The target is a polymerase nucleotidyl transferase domain-containing protein.

Target sequence (residues cited without a prefix): MKYAQAHALLTEHKAFLAAHFGVTSLALFGSTARDTATDRSDVDILVDFDGPATSKRYFGVQFYLEDLFHCPVDLVTEKALRAELRPFIEKEAILV

Starting antibody Fv (heavy chain H: and light chain L:, each numbered sequentially): VH: EVQLVESGGGLVKPGGSLKLSCTASGFTFEDAAMSWVRQTPEKRLEWVAFIDDDGIYKYYPDTVKGRFTISRDNAENTLYLQMSSLKSEDTAIYYCARHLERAFDYWGLGTTLTVSS VL: DIQMTQSPSSLSASLGGRVTITCKASQDIKYRVAWYQHKPGKGPRLLIHYAGSLQPGIPSRFSGSGSGRDYSFSISNLEPEDVATYYCLQTRRGPSFGAGTKLELK

Predicted starting complex, target first:
């Protein structure tokens, strides 16, 4: 999926994700953010929530975005992010 | 404290059926996605079923698809695995597991299924 | 459909020593690796999530690292309680485990 398409879809659906799942932050990273993704590439998304990242919230966002994108989504929470890896991912992450 | 207690294992002949149960406590079961994971006699771990928090999304590997059905009763804090057309290669210890994102953060002690003539 | 090749299959090490276990994925798994400790008669215990994030209550002598297809897990200052079988798990696609590494103390 191309960067411009992914960014536009996330921007359009951001309010729904906030209202229904408590999403406070969305960012693209990985090959989609670098605009080097192929048709076989996952869309890498960094997410944060207004409360605990319960399975309901995590998989709710996961399945919603996969239905929206018609491709695999690799959803990562801020709380799961390793301290050593955080600067590298945040350097390339593009907030929506 | 999180507890997961599996039950319903036993000895079954090839082609037979068995239903496993897993009772959960110490967390809000209805907010958790759950899986079944088995350990074979060769000590290999294999994921066999996934169910989301409200039971809408269910996934299986090809090795059990069409033979195994995962289900849940959120009012009773219970996870189920209905197994049919059992084969000798289904012999394993079956664990109930709670999801942390795509990984498993808490597991039960397991219940043993033996499929033998 | 992602295979995890875990090595070695067994280890023998001295108390207070250090061991390293590796897993190689058949394709890039983007840090989606968890490491488990499994003792007979118990369920597996999650030690490390997302390649290097320690679970609450896990001692810092356990560590994980890696990227791409190549991941490693280390135990330093080995203690008798560390005798167990250890498994890697990839979670990028339908989950799959490495074959396990049996750790013994000499």

All structures and outcomes here are computed predictions, and none has been confirmed by experiment.

## Step 1: L:Ala51 and L:Arg92

The first changes are aspartate in place of L:Ala51, which has no lasting contact with the target, and asparagine in place of L:Arg92, which forms a salt bridge with Asp42. Predicted binding is sharply reduced, so the starting design remains the parent sequence. The variant cannot be placed reliably on the target. Both changes make the binder more negative, which may suit this acidic patch poorly.

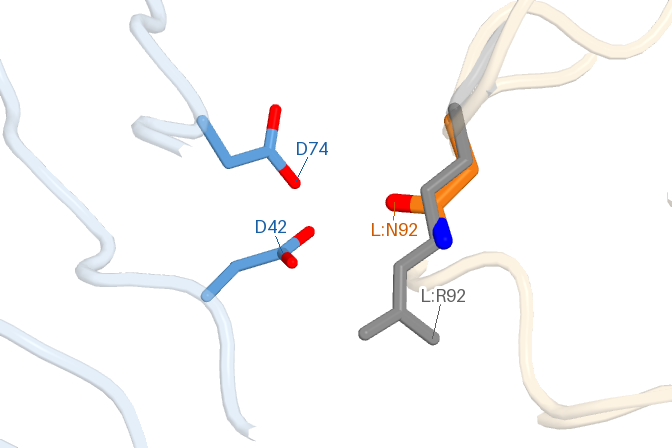
Asparagine in place of L:Arg92, overlaid on the parent's pose near Asp42 and Asp74, with the old side chain gray, the new one orange and target residues blue. In every panel, a dashed line is a polar contact in that particular model; a bond that most other predictions lack is treated as absent in the text.

## Step 2: H:Glu101 and L:Gly52

Serine goes in place of H:Glu101, which rests against Tyr58 and Thr77 and hydrogen-bonds to the latter, and tryptophan in place of L:Gly52, which grazes Arg82. Predicted binding is greatly reduced, and neither change is kept. No dependable pose emerges; lost glutamate contacts or crowding by tryptophan could be responsible.

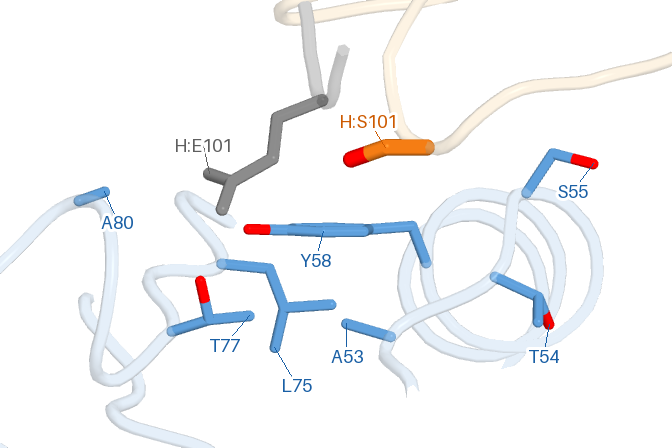
Serine in place of H:Glu101, near Ser55, Tyr58 and Thr77.

## Step 3: H:Phe50

This step tries methionine in place of H:Phe50, whose ring lies against Phe59 and Phe63. Predicted binding is reduced, and phenylalanine stays. Methionine reaches the same partners, but a flexible chain probably fits this aromatic surface less well than a flat ring.

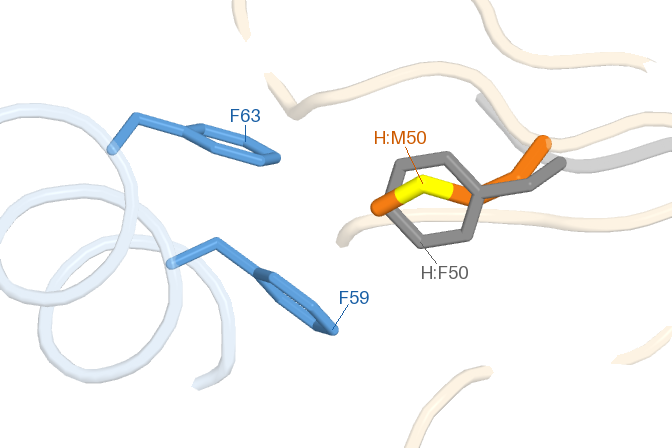
Methionine in place of H:Phe50, beside Phe59 and Phe63.

## Step 4: H:Tyr59, H:Arg102 and L:Ser53

Histidine goes in place of H:Tyr59, leucine in place of H:Arg102 and threonine in place of L:Ser53. The tyrosine touches Phe63, the arginine leans on Tyr58 and hydrogen-bonds to Gln62 and the Val73 backbone, and the serine hydrogen-bonds to the Ala80 backbone. Together they leave predicted binding far reduced, and the parent sequence stands. The pose is too uncertain to interpret, though removing a positive charge near Asp74 is one plausible cost.

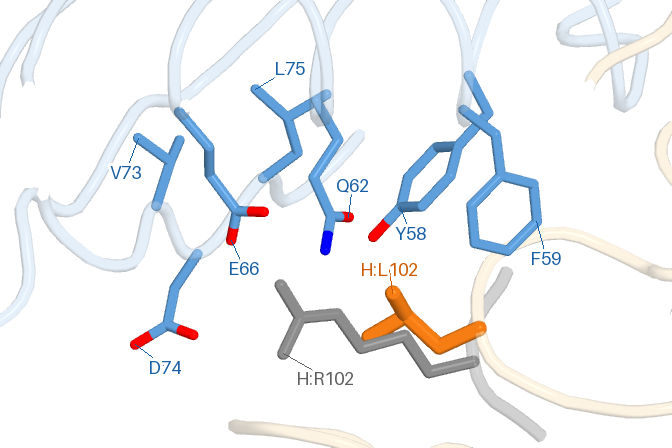
Leucine in place of H:Arg102, among Tyr58, Gln62, Val73 and Asp74.

## Step 5: L:Gly52

The only change is glutamate in place of L:Gly52, at the fringe of Arg82. Predicted binding is strongly reduced, so glycine is retained. Despite the prospect of a charge pair, no trustworthy pose results. The site may lack room for a side chain, or the loop may need glycine's backbone freedom.

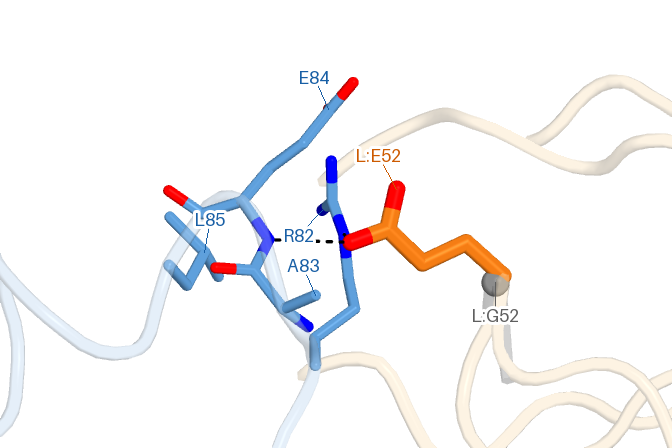
Glutamate in place of L:Gly52, near Arg82 and Glu84.

## Step 6: H:Tyr57

Next comes arginine in place of H:Tyr57, which sits against Phe63. Predicted binding is improved, and this variant becomes the parent sequence. Arginine keeps the Phe63 contact and adds a salt bridge to Asp67, so its long stem and charged tip likely suit this boundary between nonpolar and acidic surface. Elsewhere, H:Arg102 gains a salt bridge to Asp74, and L:Arg32 a hydrogen bond to Tyr58.

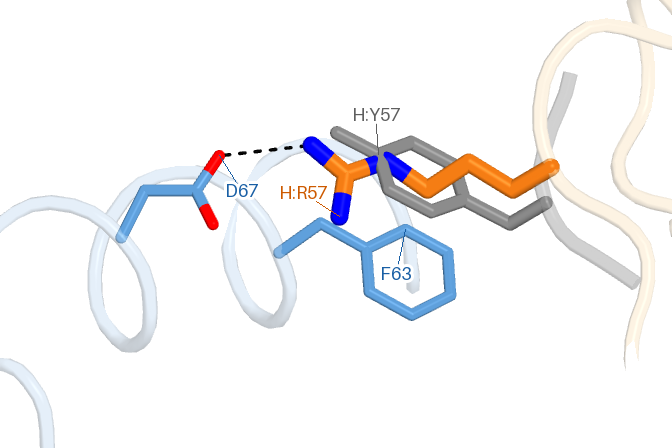
Arginine in place of H:Tyr57, with Phe63 and Asp67.

## Step 7: H:Tyr59 and L:Tyr50

Arginine goes in place of H:Tyr59, a neighbor of Phe63, and serine in place of L:Tyr50, which covers Val76 and Leu81. The pair reduces predicted binding and is dropped. The arginine only brushes Phe63, and the serine hardly reaches Ala80 and Arg82. Hydrogen bonds from H:Ala33 to Ser55 and L:Arg32 to Tyr58 also disappear, suggesting that losing one or both rings loosens the wider interface.

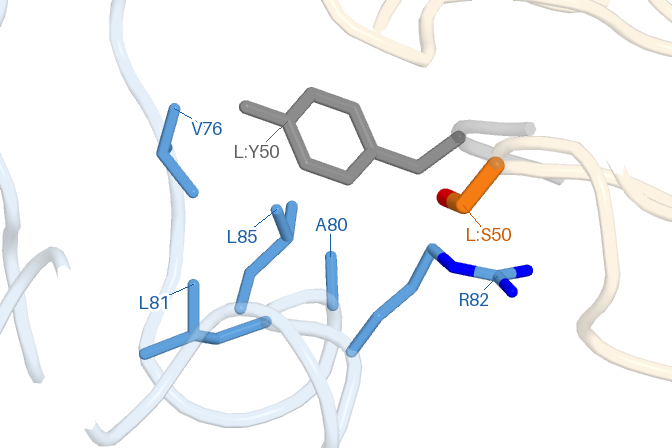
Serine in place of L:Tyr50, near Val76, Ala80, Leu81 and Arg82.

## Step 8: L:Ser53, L:Arg92 and L:Arg93

This variant has alanine in place of L:Ser53, glutamine in place of L:Arg92 and glutamate in place of L:Arg93. The serine hydrogen-bonds to the Ala80 backbone, and both arginines pair with Asp42. Predicted binding is reduced, leaving the parent sequence as it is. Alanine loses the hydrogen bond, glutamine holds Asp42 by a hydrogen bond alone, and glutamate finds no stable partner. The missing hydroxyl and poorer charge match may both contribute.

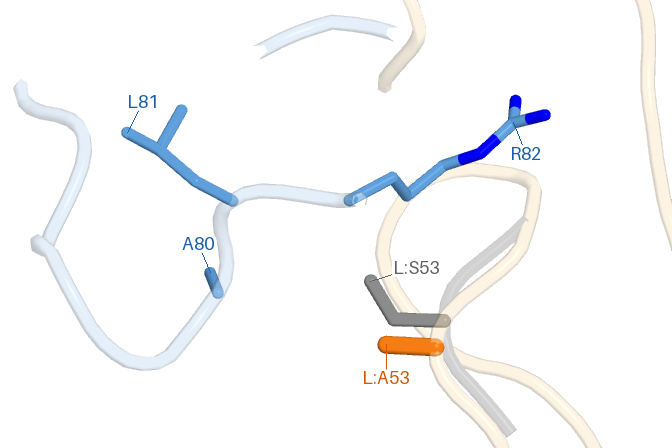
Alanine in place of L:Ser53, beside Ala80 and Arg82.

## Step 9: H:Arg102

Lysine is tried in place of H:Arg102, which now hydrogen-bonds to Tyr58, Gln62 and the Val73 backbone and forms a salt bridge with Asp74. Predicted binding is essentially unchanged, and the parent sequence keeps arginine. Lysine lies along Tyr58 and Phe59 without those polar links, which suggests that length and positive charge matter more than the exact bonds.

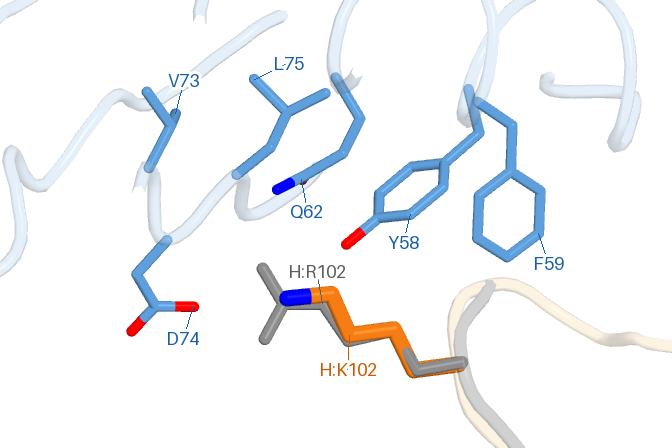
Lysine in place of H:Arg102, among Tyr58, Phe59, Gln62 and Asp74.

## Step 10: H:Asp31, L:Tyr31 and L:Tyr50

The changes are tyrosine in place of H:Asp31, which meets Lys56 and shares a backbone hydrogen bond with it; tryptophan in place of L:Tyr31, which touches Leu85; and glutamate in place of L:Tyr50, over Val76 and Leu81. Predicted binding is reduced, and none carries forward. The new tyrosine preserves the Lys56 contacts and tryptophan spreads across Phe29, Leu85 and Ile89, but glutamate contacts only Ala80. Putting a charge on that nonpolar patch may outweigh any gain.

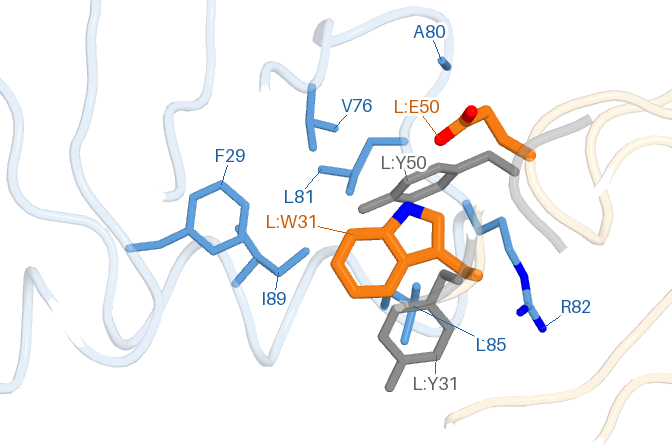
Glutamate in place of L:Tyr50 and tryptophan in place of L:Tyr31, with Phe29, Val76, Ala80, Leu85 and Ile89.

## Step 11: H:Arg57 and H:Arg102

Methionine goes in place of H:Arg57, the partner of Phe63 and Asp67, and threonine in place of H:Arg102, which engages Tyr58, Gln62, Val73 and Asp74. A large reduction in predicted binding follows, so both arginines stay. Methionine keeps only Phe63, and threonine scarcely reaches Tyr58. H:Phe50 also leaves Phe63, and H:Asp31 shifts from Lys56 to Thr54 and Ser55. Removing positive charge near the target's aspartates is a likely cause, though the two changes cannot be separated.

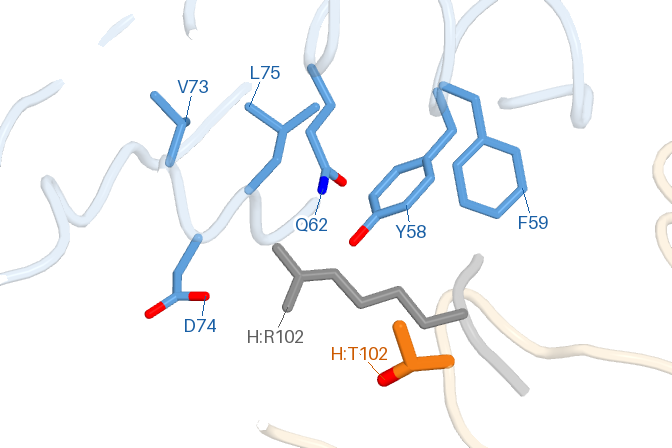
Threonine in place of H:Arg102, near Tyr58, Gln62 and Asp74.

## Step 12: H:Asp52 and L:Ser53

Asparagine goes in place of H:Asp52, which skims Phe63, and threonine in place of L:Ser53, which hydrogen-bonds to the Ala80 backbone. Predicted binding is improved, and both enter the parent sequence. Each new residue makes the same contact as the old one, so the contacts do not explain the gain.

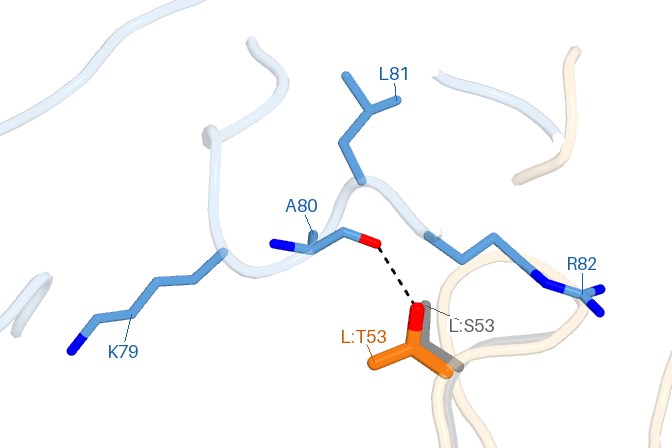
Threonine in place of L:Ser53, beside Ala80 and Arg82.

## Step 13: H:Glu101, L:Thr53 and L:Arg93

This step puts glycine in place of H:Glu101, isoleucine in place of L:Thr53 and serine in place of L:Arg93. The glutamate engages Tyr58 and Thr77, the threonine the Ala80 backbone, and the arginine Asp42. Predicted binding is greatly reduced, and all are discarded. Glycine makes only glancing contact, isoleucine rests on Ala80 and Arg82 without a hydrogen bond, and serine has no lasting partner. The salt bridge from H:Asp53 to Lys56 also breaks, so the cost probably reflects polar losses across the interface.

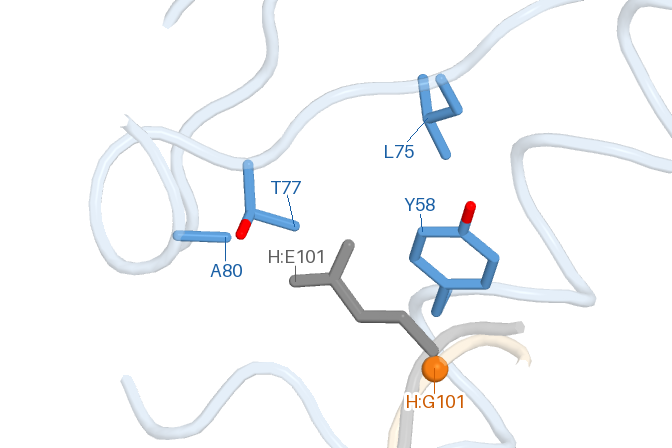
Glycine in place of H:Glu101, near Tyr58 and Thr77.

## Step 14: H:Arg57 and L:Gly52

Methionine in place of H:Arg57, which contacts Phe63 and Asp67, now comes with glutamine in place of L:Gly52, next to Arg82. With these, predicted binding is sharply reduced, and the parent sequence holds. Methionine again keeps Phe63 but loses the salt bridge, while glutamine merely grazes Arg82 and Glu84. Either the lost charge pair or the lost glycine could account for this.

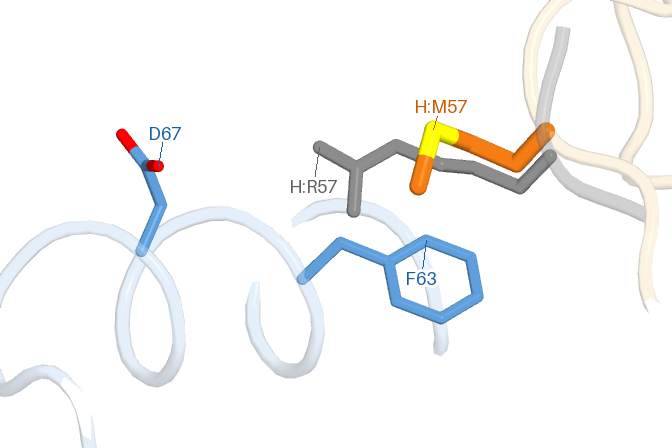
Methionine in place of H:Arg57, with Phe63 and Asp67.

## Step 15: H:Glu30, H:Arg57 and L:Arg92

Aspartate goes in place of H:Glu30, which has no regular target partner; tyrosine in place of H:Arg57, at Phe63 and Asp67; and lysine in place of L:Arg92, paired with Asp42. Predicted binding is reduced, and the set is not kept. Aspartate brushes Lys56, lysine bridges Asp42 and Asp74, and L:Arg32 loses hydrogen bonds to Tyr58 and the Leu75 backbone. Tyrosine retains Phe63 but offers Asp67 only a hydrogen bond, making this reversal of step 6 a likely contributor.

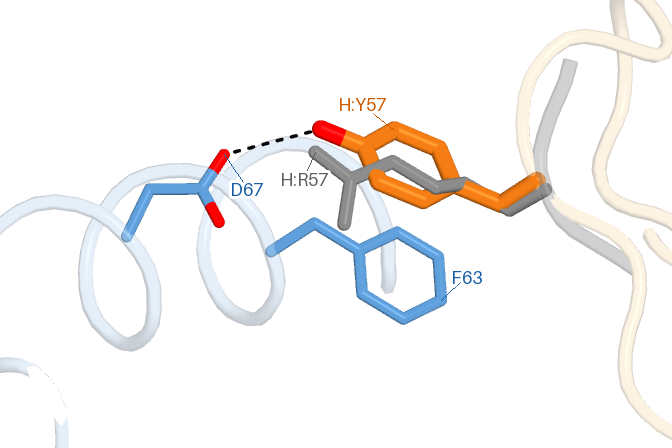
Tyrosine in place of H:Arg57, with Phe63 and Asp67.

## Step 16: H:Glu30, L:Lys30 and L:Tyr31

Aspartate in place of the unengaged H:Glu30 returns, with alanine in place of L:Lys30, which forms a salt bridge with Asp44, and histidine in place of L:Tyr31, against Leu85. Predicted binding is improved, and all are adopted. Aspartate lightly touches Lys56, alanine gives up the salt bridge, and histidine keeps Leu85. H:Asp31 gains contact with Thr54 and a backbone hydrogen bond to Ser55, while H:Arg102 settles against Asp74. A subtle reseating may explain the gain, but no single change can be credited.

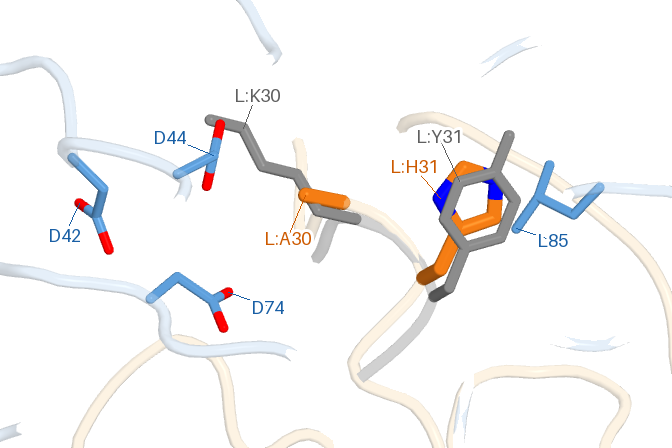
Histidine in place of L:Tyr31 and alanine in place of L:Lys30, with Asp42, Asp44, Asp74 and Leu85.

## The resulting design

The best design overall comes from step 16: VH: EVQLVESGGGLVKPGGSLKLSCTASGFTFDDAAMSWVRQTPEKRLEWVAFINDDGIRKYYPDTVKGRFTISRDNAENTLYLQMSSLKSEDTAIYYCARHLERAFDYWGLGTTLTVSS VL: DIQMTQSPSSLSASLGGRVTITCKASQDIAHRVAWYQHKPGKGPRLLIHYAGTLQPGIPSRFSGSGSGRDYSFSISNLEPEDVATYYCLQTRRGPSFGAGTKLELK

It carries H:Asp30, H:Asn52, H:Arg57, L:Ala30, L:His31 and L:Thr53. Predicted binding is greatly improved over the start, and the interface is modelled with confidence.

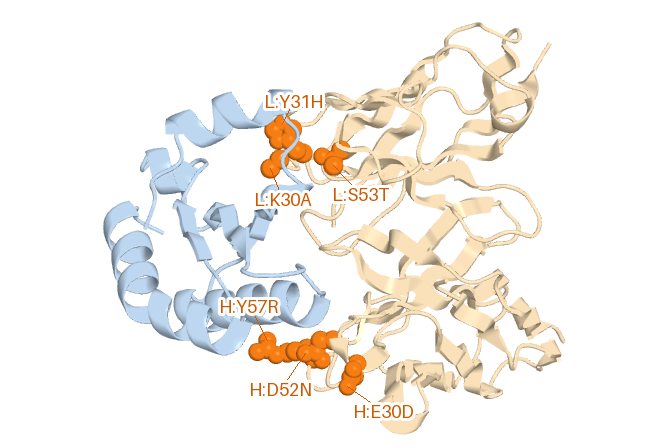
The whole final complex, with the target pale blue, the binder pale orange and side chains that differ from the start as orange spheres.

## What the predictions favor

On the target's Phe59 and Phe63 surface, the predictions favor aromatic rings, most clearly H:Phe50 and probably H:Tyr59, with H:Arg57 reaching on to Asp67. Around Tyr58 they favor long side chains: H:Glu101 toward Thr77, and arginine or lysine at H:102. Backbone hydrogen bonds involving H:Asp31, H:Ala33 and H:His99 hold the Ser55 and Lys56 segment.

The acidic patch of Asp42, Asp44 and Asp74 appears to want positive partners, supplied by L:Arg32, L:Arg92, L:Arg93 and H:Arg102, although L:Lys30 can be spared. Near Val76 and Ala80, the favored designs keep a ring at L:50 and a small hydroxyl side chain at L:53.

The predictions argue against replacing L:Gly52, shortening H:Glu101 or H:Arg102, trading interface rings for small or charged residues, and removing arginines that face aspartates. Much of this rests on combined changes; only H:50, H:57, H:102 and L:52 are tested alone.